An exposed leucine, on a helical face otherwise rich in acidic side chains, marks the binding site on the phosphate transport regulator from candidate division MSBL1. Every structure and outcome here is a computed prediction, with no assay behind it.

Target: MEDWKIGEEELKLFMKYIDKIIESVEMMKKSVTRYCGDLSDFPSDKKEKVTRLEREADDIKQRIMIWLTESDFQSRVKENFVNLLFVFDEIPENSRATVAKLSFLSECKPGEDIKKDLEELTENADKIVKILKEAISDLLMKDFGDSIEKSKQIEAMEEKVDQLRRTDLNSKILTWAEKEPNPALTGLFLDMIENIEEVVDQAERAANIIRIIAIGQI

Starting minibinder: MTVSKAIQFIEYLRRKADRRGRVSESFLLVVVKRMAAQLRGSPEVIRALSRLKHALEKRAASSSGRRAARYRRLARDVQGAIDRMRRRS

Modelled complex:
């Protein structure tokens, strides 16, 4: 039977890691909000900050990977934690990609209905990663029931939002993009939307892995 | 939607599949539904959809589990659109 023992230092490292992920999603949300308000002044420090957050998150991930290798967890649990870390890693990567693409889209003017949906999408991403922090904290503190409950909450949020959001938003985007003469801009805009959607999808995937680990402990 | 724009969007999706990027299911479905409604009998669009279908099948073959099933389903949806564009009655 595996000894579920996580020291204070390892817990702190995990929490620092998820905090960097939350900061990168918050930077993405703020950047989208400025874009939607036609405030396309992206100072170089914003692009530098999101890049630094991704690099710092990667450094912390590597330290957690080393700790997992040396830990007494069962191989199956170690594998699930490793999978979780790779899924987490996609979140700041896609957040950075969103911010980077927005800097090239200042002349791209989608309608207010698209802008509203875009802001809702990033607001949902922000809410989901904050619940994800609670879910991973519960897991690491052996609050497995609470962790499972929060993981299920994330799944329900994604399911409802995905049905409404993706069909309506993509129909609006297609209608707008049909009229946009520059295919490079419409392609870049579509790529940016996919980056934001990937943040949400990876957060849901992370919640699912947390739930699998937690269920295996009760 | 013009033929030129339709090909632009189909090629965007095909390149995502070829480059192993994520292909948006909801955007793909919106695109093919609108094409089937507006561009029936267009051989150039049908050829582009056939290339997209092939890219999705190739992506499915190089994937496993739910991801492979997802890309197989998307390829079938593209074929359904091709069939509707050819057999309008």
């Amino acid at each position: 039977m595996e000894d579920w023992k996580i020291g204070e230092e390892e817990l702190k490292l995990f929490m620092k890691y998820i905090d960097k992920i939350i900061e990168s999603v918050e930077m993405m949300k703020k950047s989208v909000t400025r874009y939607c308000g036609d405030l396309s002044d992206f100072p170089s420090d914003k692009k530098e900050k999101v890049t630094r957050l991704e690099r710092e998150a990667d450094d912390i991930k590597q330290r957690i990977m080393i700790w997992l290798t040396e830990s007494d967890f069962q191989s199956r649990v170690k594998e699930n934690f490793v999978n979780l870390l790779f899924v987490f890693d996609e979140i700041p990567e896609n957040s950075r990609a969103t911010v980077a693409k927005l800097s090239f889209l200042s002349e791209c003017k989608p309608g207010e209905d698209i802008k509203k949906d875009l802001e809702e999408l990033t607001e949902n991403a922000d809410k989901i990663v904050k619940i994800l922090k609670e879910a991973i904290s519960d897991l690491l503190m052996k609050d497995f029931g609470d962790s499972i409950e929060k993981s299920k909450q994330i799944e329900a949020m994604e399911e409802k939002v995905d049905q409404l959001r993706r069909t309506d938003l993509n129909s609006k985007i297609l209608t707008w993009a049909e009229k946009e003469p520059n295919p490079a801009l419409t392609g870049l805009f579509l790529d940016m939307i996919e980056n934001i959607e990937e943040v949400v999808d990876q957060a849901e995937r992370a919640a699912n892995i947390i739930r699998i680990i937690a269920i295996g402990q009760i | 939607m013009t033929v030129s724009k339709a090909i632009q969007f189909i090629e965007y999706l095909r390149r995502k599949a070829d480059r192993r990027g994520r292909v948006s299911e909801s955007f793909l479905l919106v695109v093919v539904k609108r094409m089937a409604a507006q561009l029936r009998g267009s051989p150039e669009v049908i050829r582009a959809l056939s290339r997209l279908k092939h890219a999705l099948e190739k992506r499915a073959a190089s994937s496993s589990g739910r991801r492979a099933a997802r890309y197989r389903r998307l390829a079938r949806d593209v074929q359904g659109a091709i069939d509707r564009m050819r057999r309008r009655s």

That leucine is the target's Leu174, covered by the binder's Met1, Phe9, Phe27, Val30, Val31 and Arg34. Positions up to 89 belong to the binder, and all higher numbers cited belong to the target. Each round edits the baseline, the best design so far.

## Round 1

Changing phenylalanine 9 to valine and tyrosine 12 to threonine is predicted to be severely damaging. In the first helix, Phe9 rests against Leu174, Ala177 and Glu178, while Tyr12 lies on Gly187 and Leu190 and hydrogen-bonds to Asp191. The variant has no reliable binding mode, perhaps because short, branched side chains cannot reach these partners.

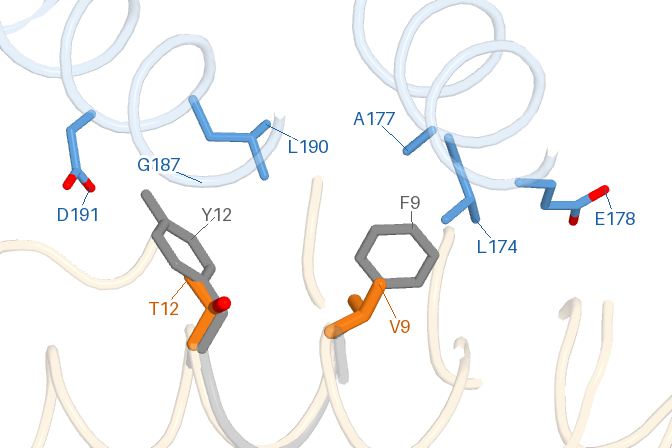
Tyrosine 12 to threonine and phenylalanine 9 to valine near Leu174, Leu190 and Asp191, with old side chains gray, new ones orange and target residues blue. Only one of the repeated predictions is pictured each time, with dashes for its possible hydrogen bonds; only those that persist from model to model count as bonds in the text.

## Round 2

Phenylalanine 27 to proline with arginine 34 to isoleucine is also predicted to do great damage. No convincing complex forms. In the second helix, Phe27 bridges Leu174 and Leu190, and proline may distort the backbone. Isoleucine cannot reproduce Arg34's hydrogen bonds to Ser171 and Thr175 or its salt bridge to Glu178.

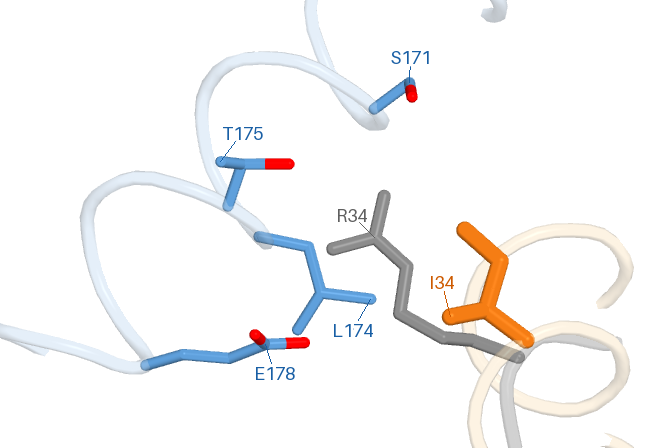
Arginine 34 to isoleucine, overlaid on the earlier pose, near Ser171, Thr175 and Glu178.

## Round 3

Tyrosine 12 to arginine with valine 31 to isoleucine is predicted to be damaging. Arg12 keeps Leu190, leaves Gly187 and forms salt bridges with Asp191 and Glu194; Ile31 touches Leu174 as valine does. Lys5 and Phe9 no longer lean on Glu178, but the contacts do not clearly explain the setback.

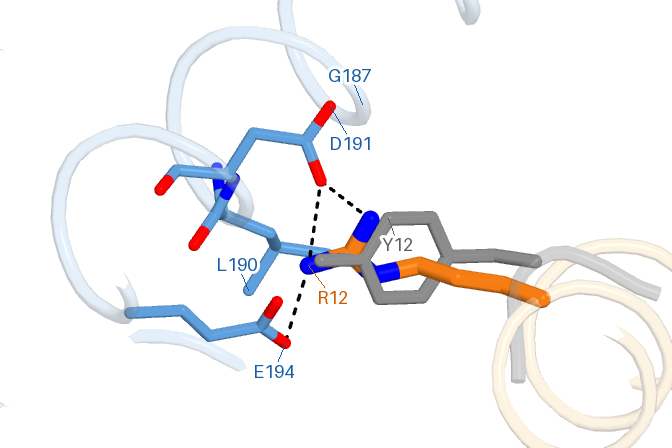
Tyrosine 12 to arginine beside Leu190, Asp191 and Glu194.

## Round 4

Glutamine 8 to tryptophan with phenylalanine 9 to leucine is predicted to be advantageous. Gln8 meets only Pro183, whereas Trp8 spreads across Pro183, Thr186, Gly187 and Leu190, where glycine's lack of a side chain plausibly leaves room for a flat ring. Leu9 only grazes Leu174, Ala177 and Leu190. Neither edit is isolated, and both enter the baseline.

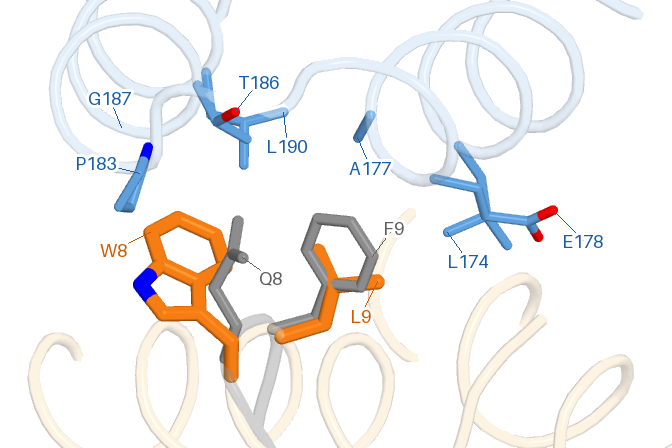
Glutamine 8 to tryptophan and phenylalanine 9 to leucine near Leu174, Pro183, Gly187 and Leu190.

## Round 5

For lysine 5 to asparagine with arginine 22 to phenylalanine, the prediction is heavy damage. The binder finds no dependable placement. Asparagine may be too short for Lys5's hydrogen bonds to the backbone of Ala177 and Glu180. In the loop after the first helix, phenylalanine cannot replace Arg22's salt bridges to Glu194, Glu197, Glu198 and Asp201.

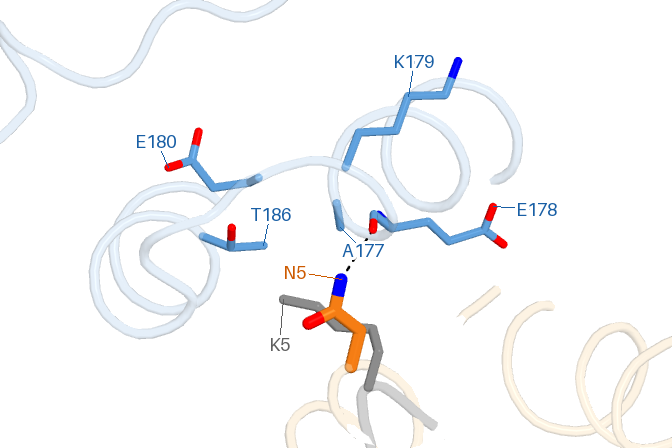
Lysine 5 to asparagine near Ala177, Glu178 and Glu180.

## Round 6

Arginine 22 to tyrosine with valine 30 to phenylalanine is predicted to be highly damaging. The docking is again uncertain. Position 22 loses its charge, and a bulky ring may crowd the spot where Val30 fits against Asn170, Ser171 and Leu174.

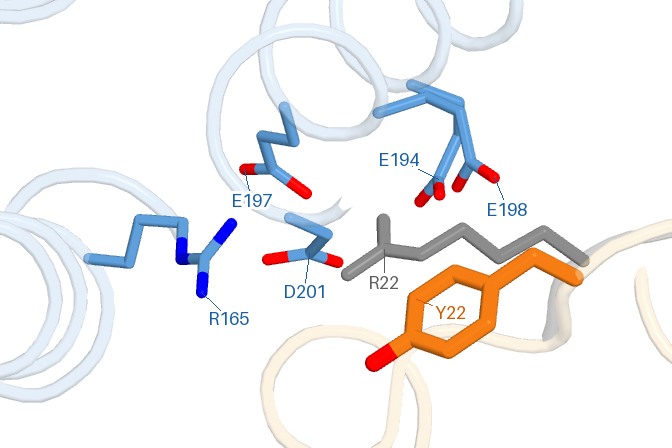
Arginine 22 to tyrosine, overlaid on the earlier pose, near Glu194, Glu197, Glu198 and Asp201.

## Round 7

Tyrosine 12 to tryptophan with arginine 22 to tyrosine is predicted to be damaging. Trp12 retains Leu190 and a hydrogen bond to Asp191, and Tyr22 lies against Glu194 and Glu198. Arg22's unfavorable approach to Arg165 disappears, but so do its salt bridges, which may leave this acidic patch short of positive partners.

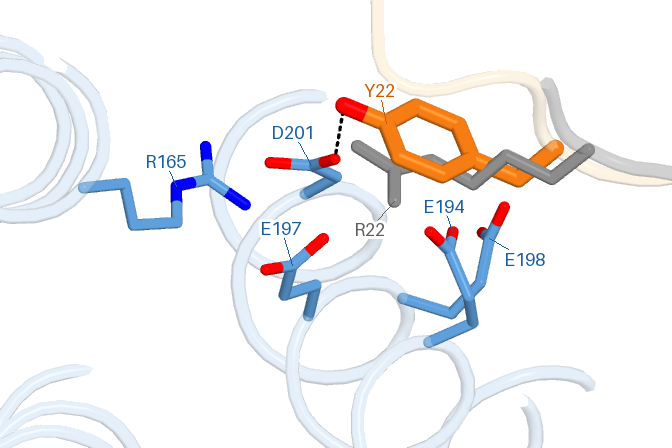
Arginine 22 to tyrosine among Arg165, Glu194, Glu198 and Asp201.

## Round 8

Valine 31 to alanine with arginine 34 to glutamine brings severe predicted damage. Both still touch Leu174, though alanine offers less surface. Gln34 hydrogen-bonds to Glu178 but loses the salt bridge and the bonds to Ser171 and Thr175, suggesting that arginine's length and charge matter.

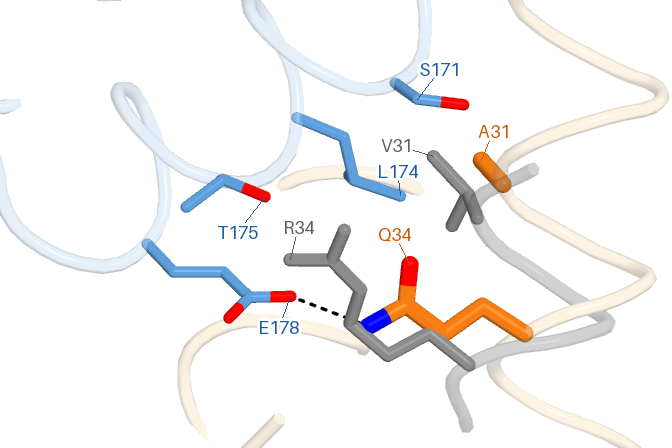
Arginine 34 to glutamine and valine 31 to alanine near Ser171, Leu174, Thr175 and Glu178.

## Round 9

Tyrosine 12 to tryptophan with phenylalanine 27 to leucine is predicted to be very damaging. No trustworthy complex emerges. Since Trp12 docks in round 7, leucine may be too small to span Asn170, Leu174 and Leu190 as Phe27 does.

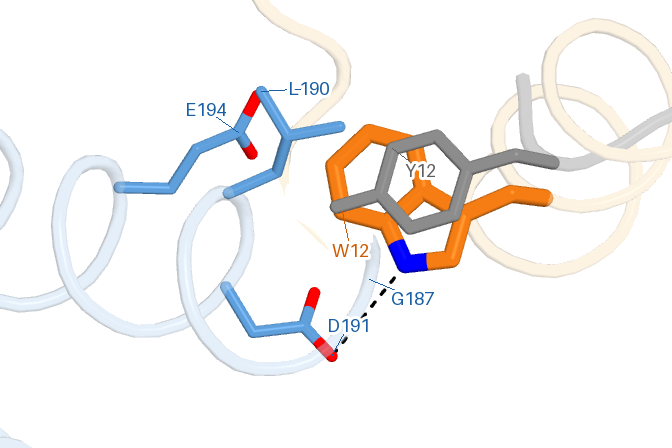
Tyrosine 12 to tryptophan near Leu190, Asp191 and Glu194.

## Round 10

Leucine 9 to glutamine with arginine 67 to methionine is predicted to be strongly damaging. Gln9 presses a polar side chain against Leu174, likely a poor match, while Lys5 and Trp8 lose some packing. In the fourth helix, Met67 removes a like-charge encounter with Arg205 but makes no lasting contact.

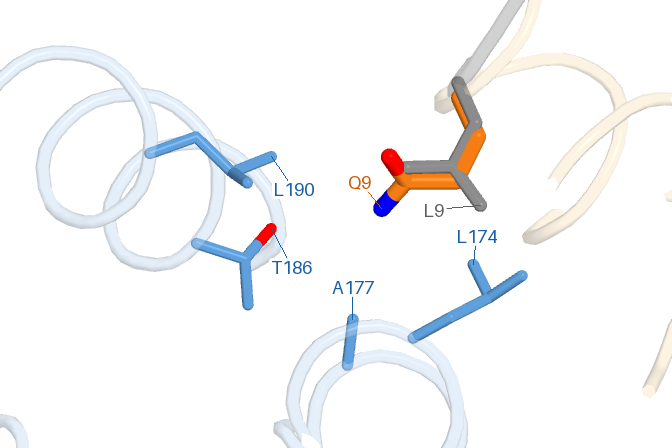
Leucine 9 to glutamine near Leu174, Ala177 and Leu190.

## Round 11

Tyrosine 12 to arginine with arginine 22 to tyrosine is predicted to be advantageous. Arg12 forms salt bridges with Asp191 and Glu194. Tyr22 rests on Glu194 and Glu198 and hydrogen-bonds to Asp201, while Ser24 gains a bond to Glu197. This variant differs from round 7 only at position 12, so arginine outperforms tryptophan here, probably by restoring charge that position 22 gives up. Both edits are kept.

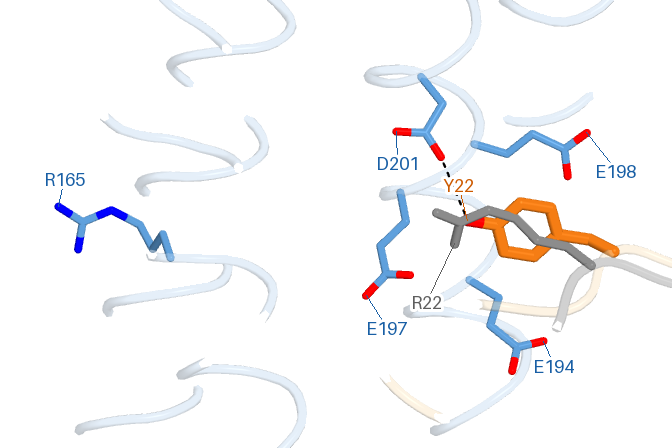
Arginine 22 to tyrosine near Glu194, Glu197, Glu198 and Asp201.

## Round 12

Severe damage is predicted for arginine 12 to tryptophan with valine 30 to phenylalanine. The complex is no longer well defined. The pair removes Arg12's salt bridges and again puts bulk where the compact Val30 sits.

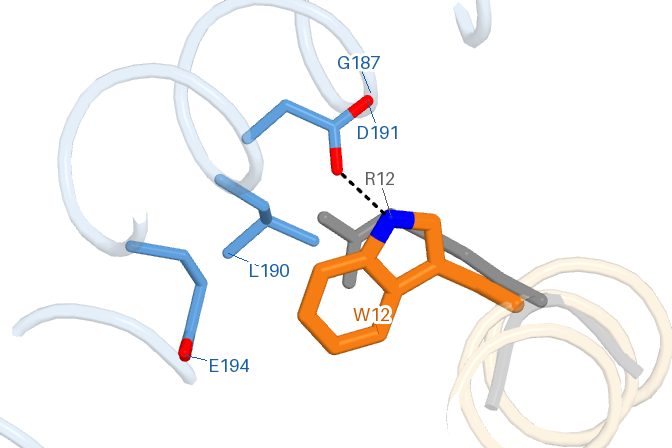
Arginine 12 to tryptophan near Leu190, Asp191 and Glu194.

## Round 13

Arginine 12 to tryptophan with valine 23 to isoleucine is predicted to be damaging. Trp12 covers Leu190, Asp191 and Glu194 and hydrogen-bonds to Asp191, which apparently cannot make up for the salt bridges. Loop position 23 makes no sustained target contact with either side chain.

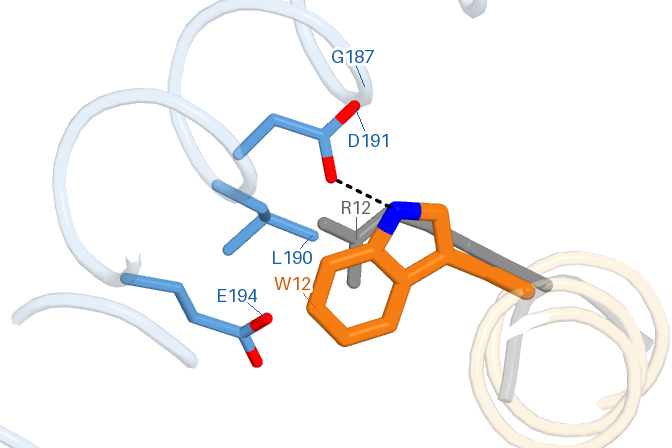
Arginine 12 to tryptophan beside Leu190, Asp191 and Glu194.

## Round 14

Valine 78 to alanine with methionine 85 to alanine is predicted to be severely damaging. Neither fourth-helix position steadily touches the target, so direct contacts offer little explanation. The smaller side chains may weaken the binder's own fold.

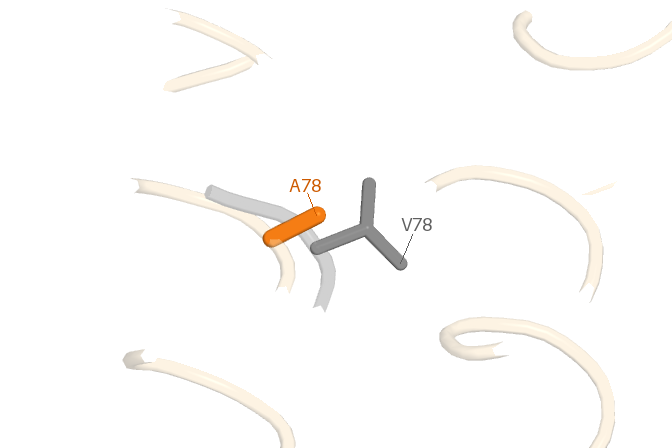
Valine 78 to alanine, with no target residue close enough to draw.

## Round 15

Valine 30 to phenylalanine with arginine 88 to proline carries a prediction of major damage. Phe30 keeps valine's neighbors, but Phe27 loses Leu174 and Tyr22 its bond to Asp201, consistent with crowding. Pro88 makes no steady target contact, though it could disturb the fourth helix's end.

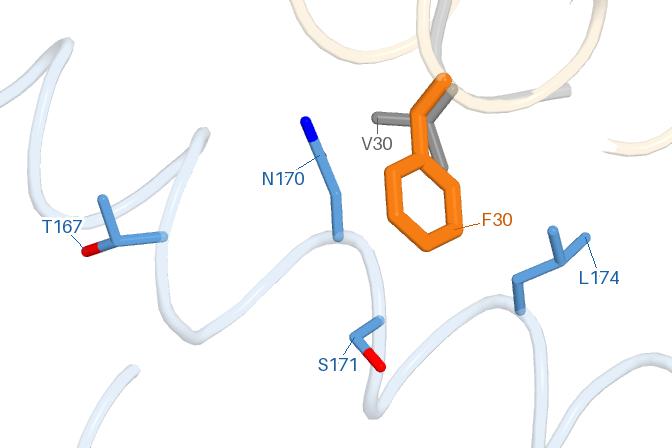
Valine 30 to phenylalanine near Asn170, Ser171 and Leu174.

## Round 16

Valine 23 to isoleucine with arginine 67 to aspartate is predicted to be advantageous. Ile23 stays out of the interface, while Asp67 turns repulsion from Arg205 into a salt bridge. Charge reversal is the likelier cause, though it is not tested alone. Both edits are carried forward.

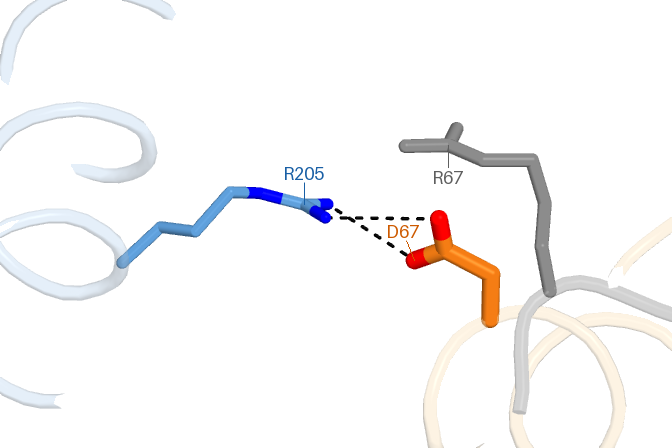
Arginine 67 to aspartate beside Arg205.

## What the target wants

The round 16 design is the best overall, with a confidently modelled interface and predicted binding far better than the start's. It carries Trp8, Leu9, Arg12, Tyr22, Ile23 and Asp67.

Final minibinder: MTVSKAIWLIERLRRKADRRGYISESFLLVVVKRMAAQLRGSPEVIRALSRLKHALEKRAASSSGRDAARYRRLARDVQGAIDRMRRRS

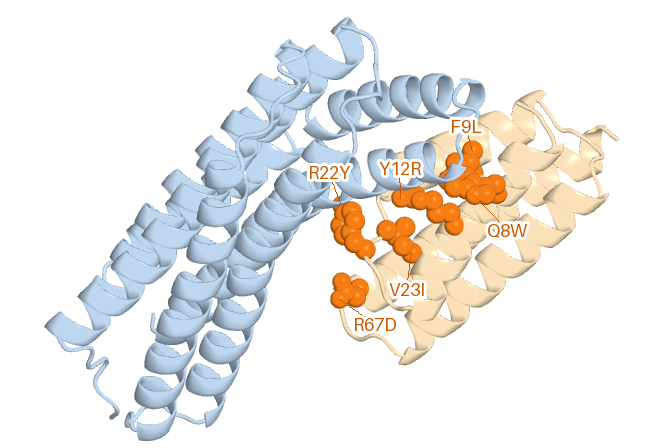
The final complex, with the target pale blue, the binder pale orange and side chains that differ from the start as orange spheres.

The predictions favor nonpolar cover for Leu174 and Leu190: a broad ring at 8, leucine at 9, phenylalanine at 27 and compact valines at 30 and 31. Around these they favor Lys5 reaching the target backbone, Arg34 pairing with Glu178, Arg12 and Lys16 facing Asp191 and Glu194, and an acid at 67 opposite Arg205. Tyrosine suits 22 when arginine occupies 12.

They disfavor bulk at 30, a polar residue at 9, tryptophan at 12, shorter side chains at 5, 27 and 34, and trimming 78 and 85 to alanine. Because the edits come in pairs, most of these single-position preferences remain inferences.